A binder for this site has to solve two chemical problems at once. The surface exposes phenylalanines and leucines, which favor a close nonpolar cover, but among them lie aspartates, which are costly to bury without a charged or hydrogen-bonding partner. The target is an ArnR1-like winged helix-turn-helix domain-containing protein from Euryarchaeota, and the binder is an antibody Fv. Every structure and every conclusion about binding here is a computational prediction, not a measurement.

Target: MTIGKTQVVERKSKGKVLDAMLESLQDLQWHSVEEIEEKSGLPEEKLASILSFFVDFDFISRAGEKSMAKITTLGLRFLALPRE

Starting design: VH: QVQLVQSGAEVKKPGSSVKVSCKASGGSLNTGRISWVRQAPGQGLEWMGWIFALADTDNYAQKFQGRVIITADESSNTAYMELNSLKSEDTAVYYCAKRQWKLSLRKSVWRLELKEIWGQGTMVTVSS VL: DIVLTQTPLSLPVSLGDQASISCRSSQSLLYGNSFAILHWYLQKPGQSPKLLIYKVSNRFSGVPDRFSGSGSGTDFTLKISRVEAEDLGVYFCSQSFFSLPTTFGAGTKLELK

Structure prediction before any mutation:
Amino acid sequence: MTIGKTQVVERKSKGKVLDAMLESLQDLQWHSVEEIEEKSGLPEEKLASILSFFVDFDFISRAGEKSMAKITTLGLRFLALPRE
Amino acid sequence: QVQLVQSGAEVKKPGSSVKVSCKASGGSLNTGRISWVRQAPGQGLEWMGWIFALADTDNYAQKFQGRVIITADESSNTAYMELNSLKSEDTAVYYCAKRQWKLSLRKSVWRLELKEIWGQGTMVTVSS
Amino acid sequence: DIVLTQTPLSLPVSLGDQASISCRSSQSLLYGNSFAILHWYLQKPGQSPKLLIYKVSNRFSGVPDRFSGSGSGTDFTLKISRVEAEDLGVYFCSQSFFSLPTTFGAGTKLELK
């Protein structure tokens, strides 16, 4: 019997919507809020909640009052985490 | 405007389980991340985990090794933290907290304001 | 896990004093161009913790401008320019990277001499 106790930090999430949203930004370019809304096809409240999660973990940065977003190094690392 | 009200204090025996509730009012629970943090008497803060139910995403502290289950019920606007196989070391005040950036997406304006609110805490005492 | 070490653990002051609290992380909280996800909380006796400073240096809503945060990498500081009675309590630093467990410092008790 092999006993492994190493906890690998990985995404335990089944939230494929998070992946899809960040993948749309992985070209490392600035994207407008309007563009993100159009491409996501999500209801406004759900989109705002998901963007809130990305801001909270610093997965995206934003340009001042222009309402632009760009994926960060932490956002790229999130996409690169092993899927359970 | 969001408020979090937790269930009342509990006294439990070792080996049993506790399920603490955290009911939101003034806003939806599911639009932000709900975290659970505990504090043993006279001690610091210890993170247990969080749930972001809208995106079907959660994260748990390794220390609890499958003993903790964090859930959210949209219909009752209530989050739950269940801790199993209780030990005396689990005696603590248990807090829920909601953290969300409020976004305005109208008229190409992206305004952000951080909102964070904590419940009042629930004392759980584990003793024989 | 990232260990956050706070100093001092107890900070006696007189009202009107400047206070400075240190938080040192066991590893860098800087990734590329991303800001450190380091926060400061105040807990008064019998109350829940309350957020003071988020992402190193941003004051939370309603927090007076006598509170300021600074730092980078592994060394972070919370300063109170003129301590008032409502500032007394225990201060915690915290870090919240997604890929790592959230951790807190052990706390610094700000108390009257």
């Amino acid at each position: 019997m092999t006993i492994g106790k190493t906890q690998v930090v990985e995404r335990k999430s089944k939230g494929k919507v998070l992946d899809a949203m960040l993948e749309s930004l992985q070209d490392l370019q600035w994207h407008s809020v309007e563009e993100i809304e159009e491409k996501s096809g999500l209801p406004e409240e759900k989109l705002a909640s998901i963007l809130s999660f990305f801001v909270d973990f610093d997965f995206i940065s934003r340009a001042g009052e222009k309402s632009m977003a760009k994926i960060t190094t932490l956002g790229l690392r999130f996409l690169a985490l092993p899927r359970e | 405007q969001v408020q979090l009200v937790q269930s009342g204090a509990e006294v439990k025996k070792p080996g049993s389980s506790v399920k603490v509730s955290c009911k939101a009012s003034g806003g939806s629970l599911n639009t932000g991340r709900i975290s659970w943090v505990r504090q043993a008497p006279g001690q610091g803060l210890e993170w247990m985990g969080w749930i972001f139910a809208l995106a079907d995403t959660d994260n748990y502290a390794q220390k609890f090794q499958g003993r903790v289950i964090i859930t959210a019920d949209e219909s009752s606007n209530t989050a739950y933290m269940e801790l199993n196989s209780l030990k005396s070391e689990d005696t603590a005040v248990y807090y829920c907290a909601k953290r969300q950036w409020k976004l305005s997406l109208r008229k190409s304006v992206w305004r952000l304001e951080l909102k964070e609110i904590w419940g009042q805490g629930t004392m759980v005492t584990v003793s024989s | 896990d990232i260990v956050l070490t706070q100093t001092p653990l107890s900070l006696p002051v007189s009202l009107g004093d400047q206070a400075s609290i240190s938080c040192r992380s066991s590893q860098s909280l800087l990734y590329g161009n991303s800001f450190a996800i380091l926060h400061w909380y105040l807990q008064k006796p019998g109350q829940s913790p309350k957020l003071l400073i988020y992402k190193v240096s941003n004051r939370f809503s309603g927090v007076p401008d006598r509170f300021s945060g600074s730092g980078s990498g592994t060394d972070f500081t919370l300063k109170i320019s003129r301590v008032e009675a409502e500032d007394l309590g225990v201060y915690f630093c915290s870090q919240s990277f997604f890929s790592l467990p959230t951790t807190f410092g052990a706390g610094t008790k700000l108390e009257l001499k």

Binder residues are labelled heavy or light, and numbering runs sequentially along each chain. At the start, heavy R33, heavy W50 and light F98 cover target F53 and F57. Heavy R33 and R99 form salt bridges with target D56, and light K55 forms one with target D58. Each step is made on the baseline, the best design so far, and compared with it.

## Step 1: heavy 105

Heavy L105->R is predicted to weaken binding severely. The leucine, in CDR-H3, rests against target V33, L47 and A48, whereas the arginine variant cannot be placed on the target with confidence. A long, charged side chain probably suits this nonpolar patch poorly, even with acidic residues nearby. The baseline keeps leucine.

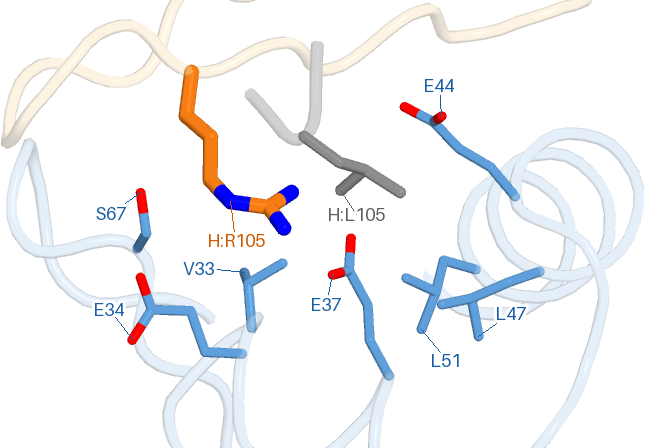
Heavy L105->R, overlaid on the earlier pose near target V33, E44, L47 and L51, with the old side chain gray, the new one orange and target residues blue. Throughout, dashed lines are the polar contacts of just the one model drawn; a bond that most other predictions lack is treated as absent in the text.

## Step 2: light 101

With light P101->R, predicted binding is improved. Neither side chain makes a steady target contact from this CDR-L3 position, but its surroundings change. Light L100 gains target F57, light Y31 gains target T73, and light F98 picks up target R77 while leaving target F53. Light K55 loses its salt bridge to target D58, and light I37 loses contact with that aspartate.

Proline restricts the backbone, so replacing it may let the loop settle differently against the target. This is an inference about an indirect effect. The variant becomes the baseline.

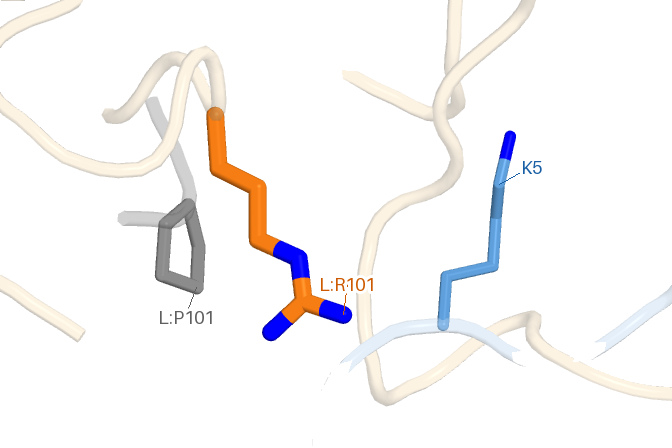
Light P101->R, shown with target K5.

## Step 3: heavy 101 and 109, light 34 and 100

Heavy W101->I, heavy V109->Q, light S34->H and light L100->I together give a poorer predicted binder. Heavy I101 keeps the tryptophan's packing on target S52, V55 and D56, but has no ring NH and loses the hydrogen bond to target D56. Light H34 touches target T72, giving up the serine's hydrogen bond to target D58 and its contact with target L74. The other two positions keep their partners.

Poorer hydrogen bonding to the aspartates is a plausible cause, though no mutation is isolated. None is kept.

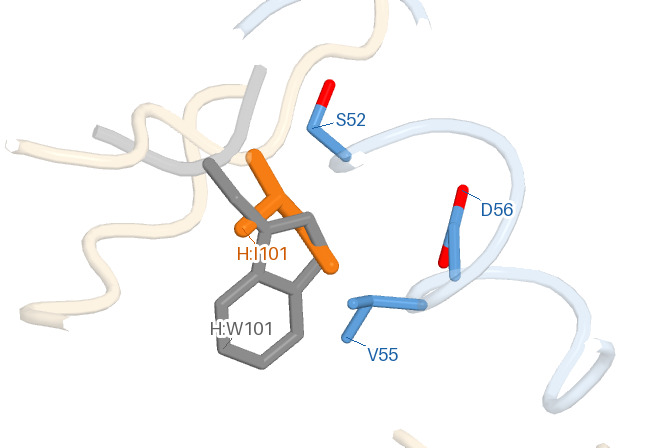
Heavy W101->I beside target S52, V55 and D56.

## Step 4: heavy 105

After heavy L105->V, predicted binding is essentially unchanged. Leucine reaches target V33, E44, L47 and A48, while the shorter valine reaches only target V33. Set beside step 1, this suggests that the leucine's full reach matters less than avoiding a large charged group here. The baseline stands.

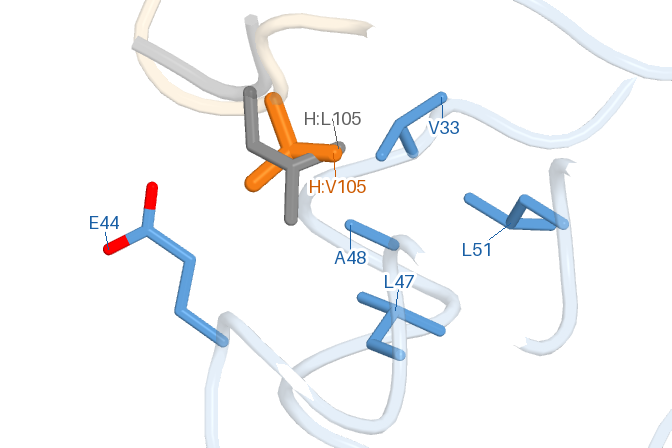
Heavy L105->V with target V33, E44, L47, A48 and L51.

## Step 5: heavy 103, light 32, 34 and 98

The mutations are heavy L103->F, light G32->M, light S34->Y and light F98->M, and the modelled interaction gets weaker. Heavy F103 adds target S52 to the leucine's partners, target A48 and L51. Light M32 packs against target T73, and light M98 still meets target R77. Light Y34, however, only grazes target T72 and T73, and both light 34 and the light F35 backbone lose their hydrogen bonds to target D58.

Added packing does not ensure a better design, and these contacts do not single out a cause. The set is dropped.

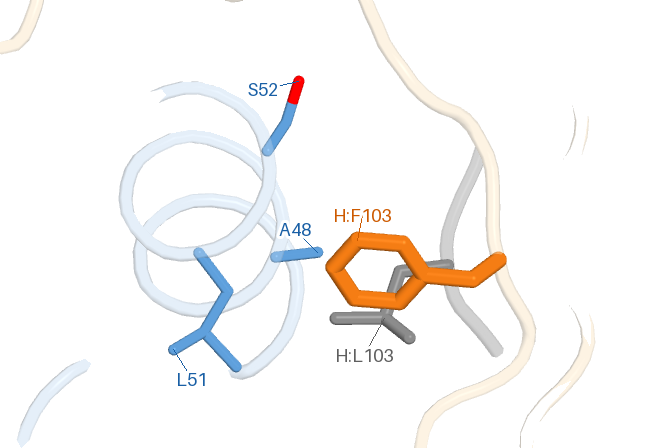
Heavy L103->F near target A48, L51 and S52.

## Step 6: heavy 56, 58 and 103, light 98

Combining heavy D56->N, heavy D58->P, heavy L103->N and light F98->Y sharply reduces predicted binding. No reliable bound arrangement emerges, so only the old contacts can guide us. In CDR-H2, heavy D56 makes a backbone hydrogen bond with target G15, and heavy D58 pairs with target K14. Proline removes that charge and may distort the backbone. Asparagine at heavy 103 puts a polar group where leucine meets target A48 and L51, and tyrosine adds a hydroxyl to the light 98 ring, which lies against target R77. Any of these could contribute, and none is carried forward.

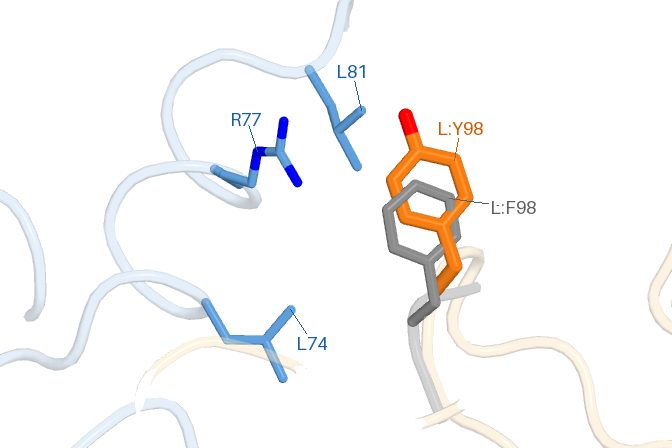
Light F98->Y with target L74, R77 and L81.

## Step 7: light 34

Light S34->G leaves predicted binding about the same. Removing this CDR-L1 side chain costs a hydrogen bond to target D58 and contact with target L74, and the light F35 backbone also releases target D58. Meanwhile, light K55 regains its salt bridge to that aspartate and engages target D56. The target's acid seems able to trade one partner for another. Serine stays in the baseline.

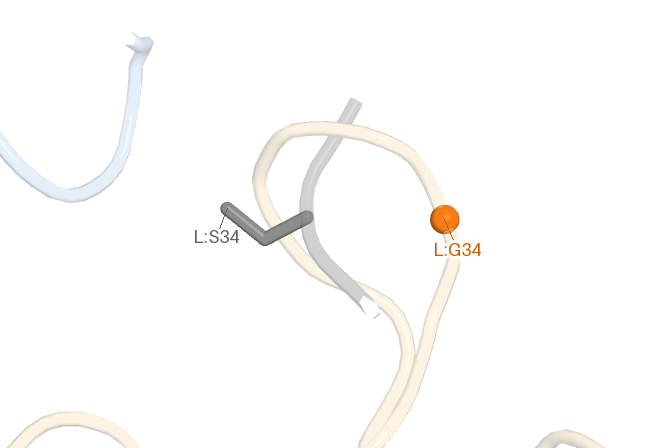
Light S34->G, with the old binder overlaid on the new pose and no target residue near enough to draw.

## Step 8: heavy 58, light 33, 55 and 100

Heavy D58->A, light N33->K, light K55->Q and light L100->N make a far poorer predicted binder. The variant has no trustworthy bound model. Alanine cannot pair with target K14, lysine adds charge where light N33 only brushes target T73, and glutamine removes a positive charge near the target's aspartates.

Light L100 sits against target F57, F59 and F78, an aromatic cluster where a polar amide would have few partners. That mismatch is a reasonable suspect, but its share is unknown. The baseline is retained.

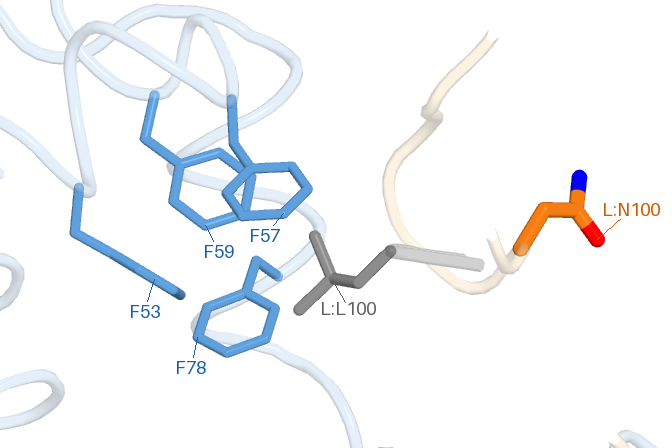
Light L100->N, overlaid on the earlier pose among target F53, F57, F59 and F78.

## Step 9: heavy 58

Heavy D58->Y has no clear effect on predicted binding. The salt bridge to target K14 goes, as does the backbone bond between heavy D56 and target G15. In exchange, tyrosine lies against target E10 and K12 and makes a backbone hydrogen bond with target E10. The ion pair therefore appears replaceable, at least when new contacts take its place. Aspartate is kept.

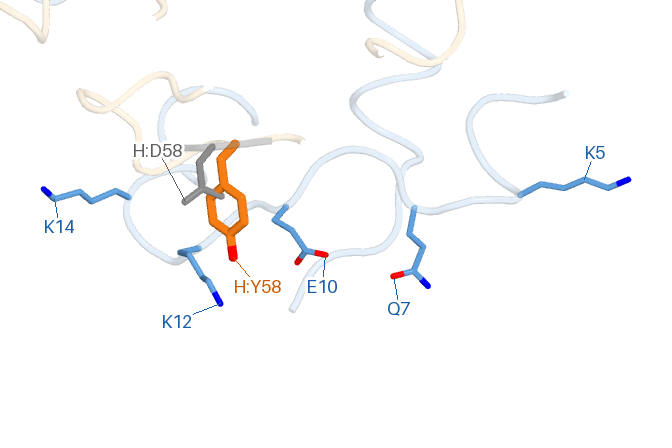
Heavy D58->Y near target E10, K12 and K14.

## Step 10: light 97

With light F97->W, the modelled interaction holds steady. Phenylalanine in CDR-L3 packs against target L74, whereas tryptophan only skims it. The larger ring finds no new partner, and the looser contact carries no evident cost. The mutation is not adopted.

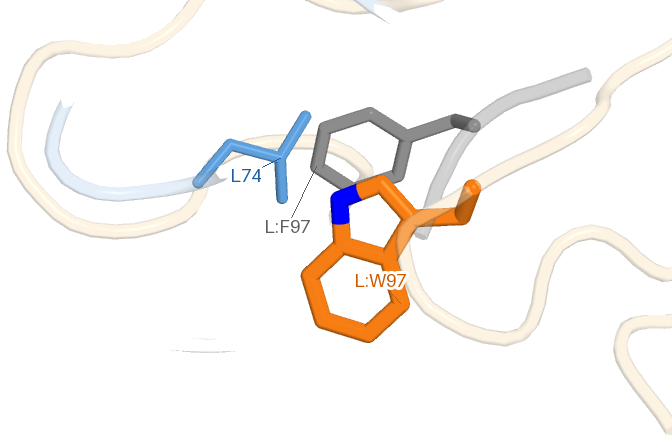
Light F97->W beside target L74.

## Step 11: light 34

Light S34->L is predicted neither to strengthen nor to weaken binding. Leucine cannot make the serine's hydrogen bond to target D58, and it does not settle against target L74 either. As with glycine, the light F35 backbone bond is lost while light K55 pairs with target D58, which again suggests compensation. The baseline does not change.

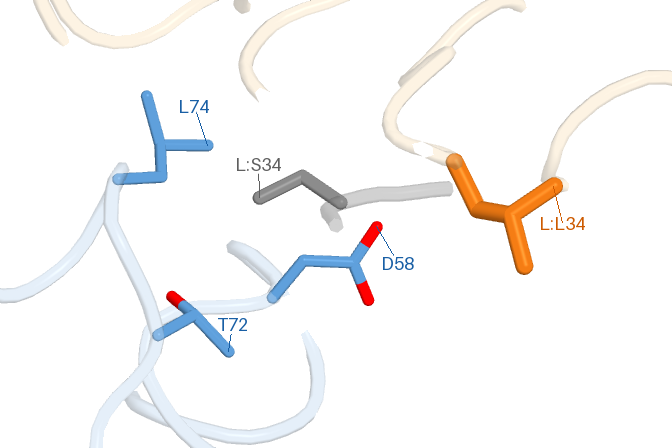
Light S34->L with target D58, T72 and L74.

## Step 12: heavy 52

For heavy F52->M, predicted binding is much as before. Methionine retains the phenylalanine's contacts with target S49 and F53 but loses target I50, and nearby heavy L54 gains target E45. A flexible nonpolar side chain appears to serve this CDR-H2 position about as well as a ring. Phenylalanine remains in the baseline.

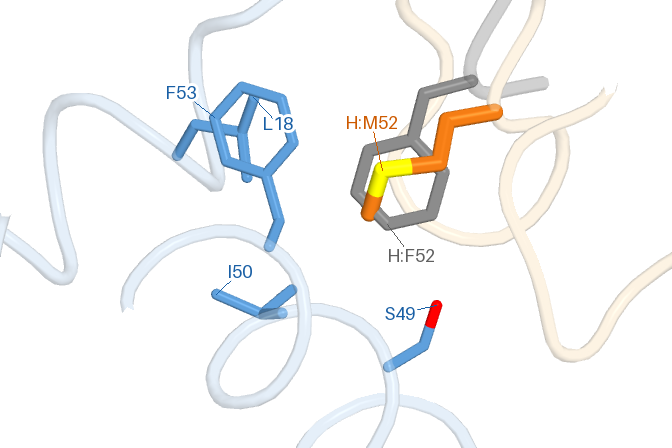
Heavy F52->M among target L18, S49, I50 and F53.

## Step 13: heavy 31, 101 and 104, light 31

Heavy T31->S, heavy W101->I, heavy S104->V and light Y31->N are together predicted to weaken binding. Heavy 31 loses its backbone hydrogen bond to target S49. Heavy I101 again lacks the hydrogen bond to target D56, and here also loses target V55. Light N31 keeps target L74 but not T73 or R77, while heavy 104 has no steady contact in either form.

Both sets containing heavy W101->I fare worse, which points toward the tryptophan without isolating it. The set is discarded.

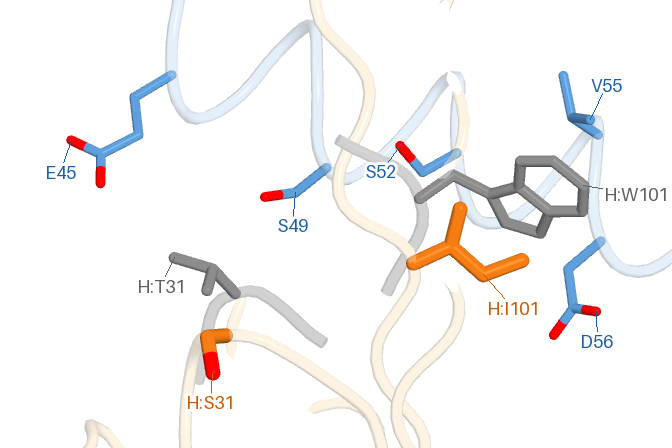
Heavy W101->I and heavy T31->S with target E45, S49, S52, V55 and D56.

## Step 14: light 31

Light Y31->I gives a comparable predicted binder. Isoleucine keeps target L74 and R77 and gives up target T73, while light K55 recovers its salt bridge to target D58. Neither the ring nor the hydroxyl of tyrosine seems essential. The baseline stays as it is.

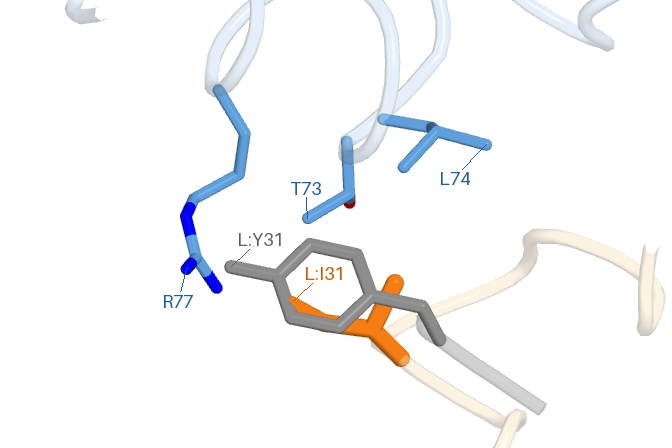
Light Y31->I beside target T73, L74 and R77.

## Step 15: heavy 52, 54, 103 and 105

With heavy F52->L, L54->V, L103->F and L105->A, the modelled interaction gets stronger. The binder also shifts on the target. In CDR-H2, heavy L52 holds target F53 and gains target L18 in place of S49 and I50, while heavy V54 keeps target K46 and S49 but leaves I50.

In CDR-H3, heavy A105 has no steady contact, and heavy 103 moves from target A48 and L51 to target R62, A63 and S67. Heavy W110 leaves target V33 and R62 and forms a hydrogen bond to the backbone of target G64. In CDR-H1, heavy N30 gains a backbone hydrogen bond to target S49.

The smaller side chains may allow a new fit in which the phenylalanine lies along the target's strand and adjoining loop. Heavy L103->F also appears in step 5, with different partners and a poorer outcome, so credit belongs to the combination. All four mutations enter the baseline.

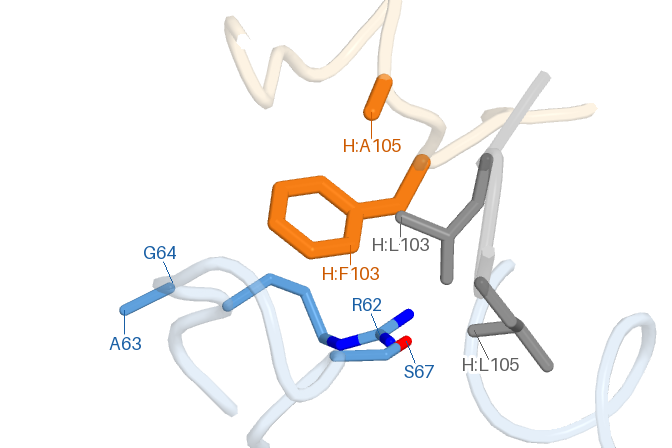
Heavy L103->F and L105->A near target R62, A63, G64 and S67, with the old binder overlaid on the new pose.

## Step 16: heavy 57 and 110, light 31 and 34

Heavy T57->A, heavy W110->E, light Y31->N and light S34->G leave predicted binding roughly unchanged. Heavy A57 loosens its contact with target G15 and L18. Heavy E110 still touches target G64 but loses the hydrogen bond there, along with target E65 and S67. Light N31 gives up target T73 and R77, yet supplies the hydrogen bond to target D58 that light G34 cannot.

That handover, and a restored backbone bond from heavy D56 to target G15, may offset the losses. The baseline is kept.

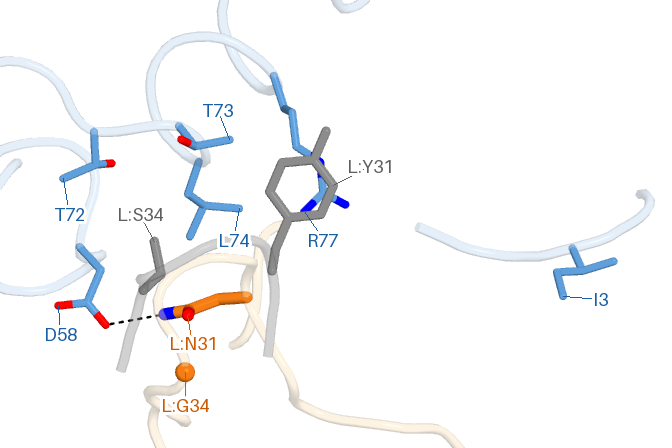
Light Y31->N and S34->G with target D58, T72, T73, L74 and R77.

## Step 17: heavy 31, 33 and 58, light 31

Heavy T31->L, heavy R33->K, heavy D58->Q and light Y31->A greatly reduce predicted binding. Heavy L31 still meets target E45, and heavy K33 preserves both the packing on target F53 and F57 and the salt bridge to target D56. Heavy Q58 loses the salt bridge to target K14, and light A31 retains only target L74. Elsewhere, the hydrogen bonds from heavy N30 to target S49 and from heavy W110 to target G64 disappear.

Several small losses may add up, but the contacts do not fully explain so large a drop. None of the mutations is kept.

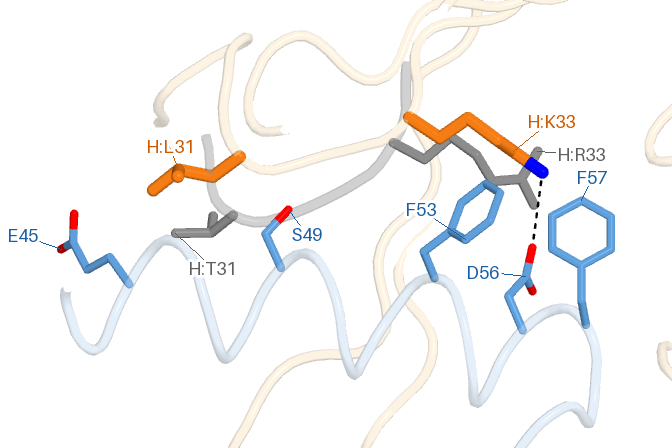
Heavy R33->K and T31->L with target E45, S49, F53, D56 and F57.

## What the target wants

The best design comes from step 15 and carries light P101->R with heavy F52->L, L54->V, L103->F and L105->A. It is a far better predicted binder than the start, and its interface is modelled with confidence.

Final design: VH: QVQLVQSGAEVKKPGSSVKVSCKASGGSLNTGRISWVRQAPGQGLEWMGWILAVADTDNYAQKFQGRVIITADESSNTAYMELNSLKSEDTAVYYCAKRQWKFSARKSVWRLELKEIWGQGTMVTVSS VL: DIVLTQTPLSLPVSLGDQASISCRSSQSLLYGNSFAILHWYLQKPGQSPKLLIYKVSNRFSGVPDRFSGSGSGTDFTLKISRVEAEDLGVYFCSQSFFSLRTTFGAGTKLELK

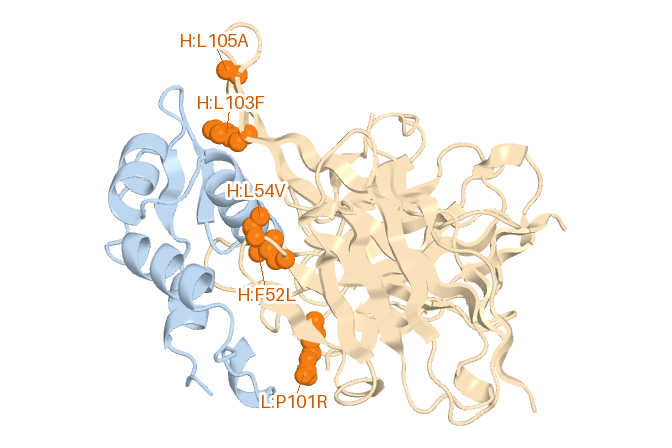
The final complex, with the target pale blue, the binder pale orange and side chains that differ from the start as orange spheres.

The predictions favor a nonpolar cover over target F53, F57, F59 and F78, supplied by heavy W50, heavy L52, light F98 and light L100. They also favor partners for the neighboring acids. Heavy R33, R99 and W101 offer charges and a ring NH to target D56, while light K55 and donors in CDR-L1 serve target D58, whose partners can be exchanged. Most of these core positions are never varied alone, so their importance is inferred mainly from the structures.

Around this core, the favored combination has modest aliphatic side chains at heavy 52 and 54, phenylalanine at heavy 103 and alanine at heavy 105. Arginine outperforms proline at light 101 despite making no steady contact. Light 31, 34 and 97 and heavy 58 each tolerate some substitution, without a predicted gain.

The clearest thing to avoid is arginine at heavy 105. With less certainty, because the evidence comes from grouped mutations, the predictions also disfavor replacing heavy W101 with isoleucine, putting polar side chains at light 100 or heavy 103, and removing several peripheral contacts with nothing to replace them.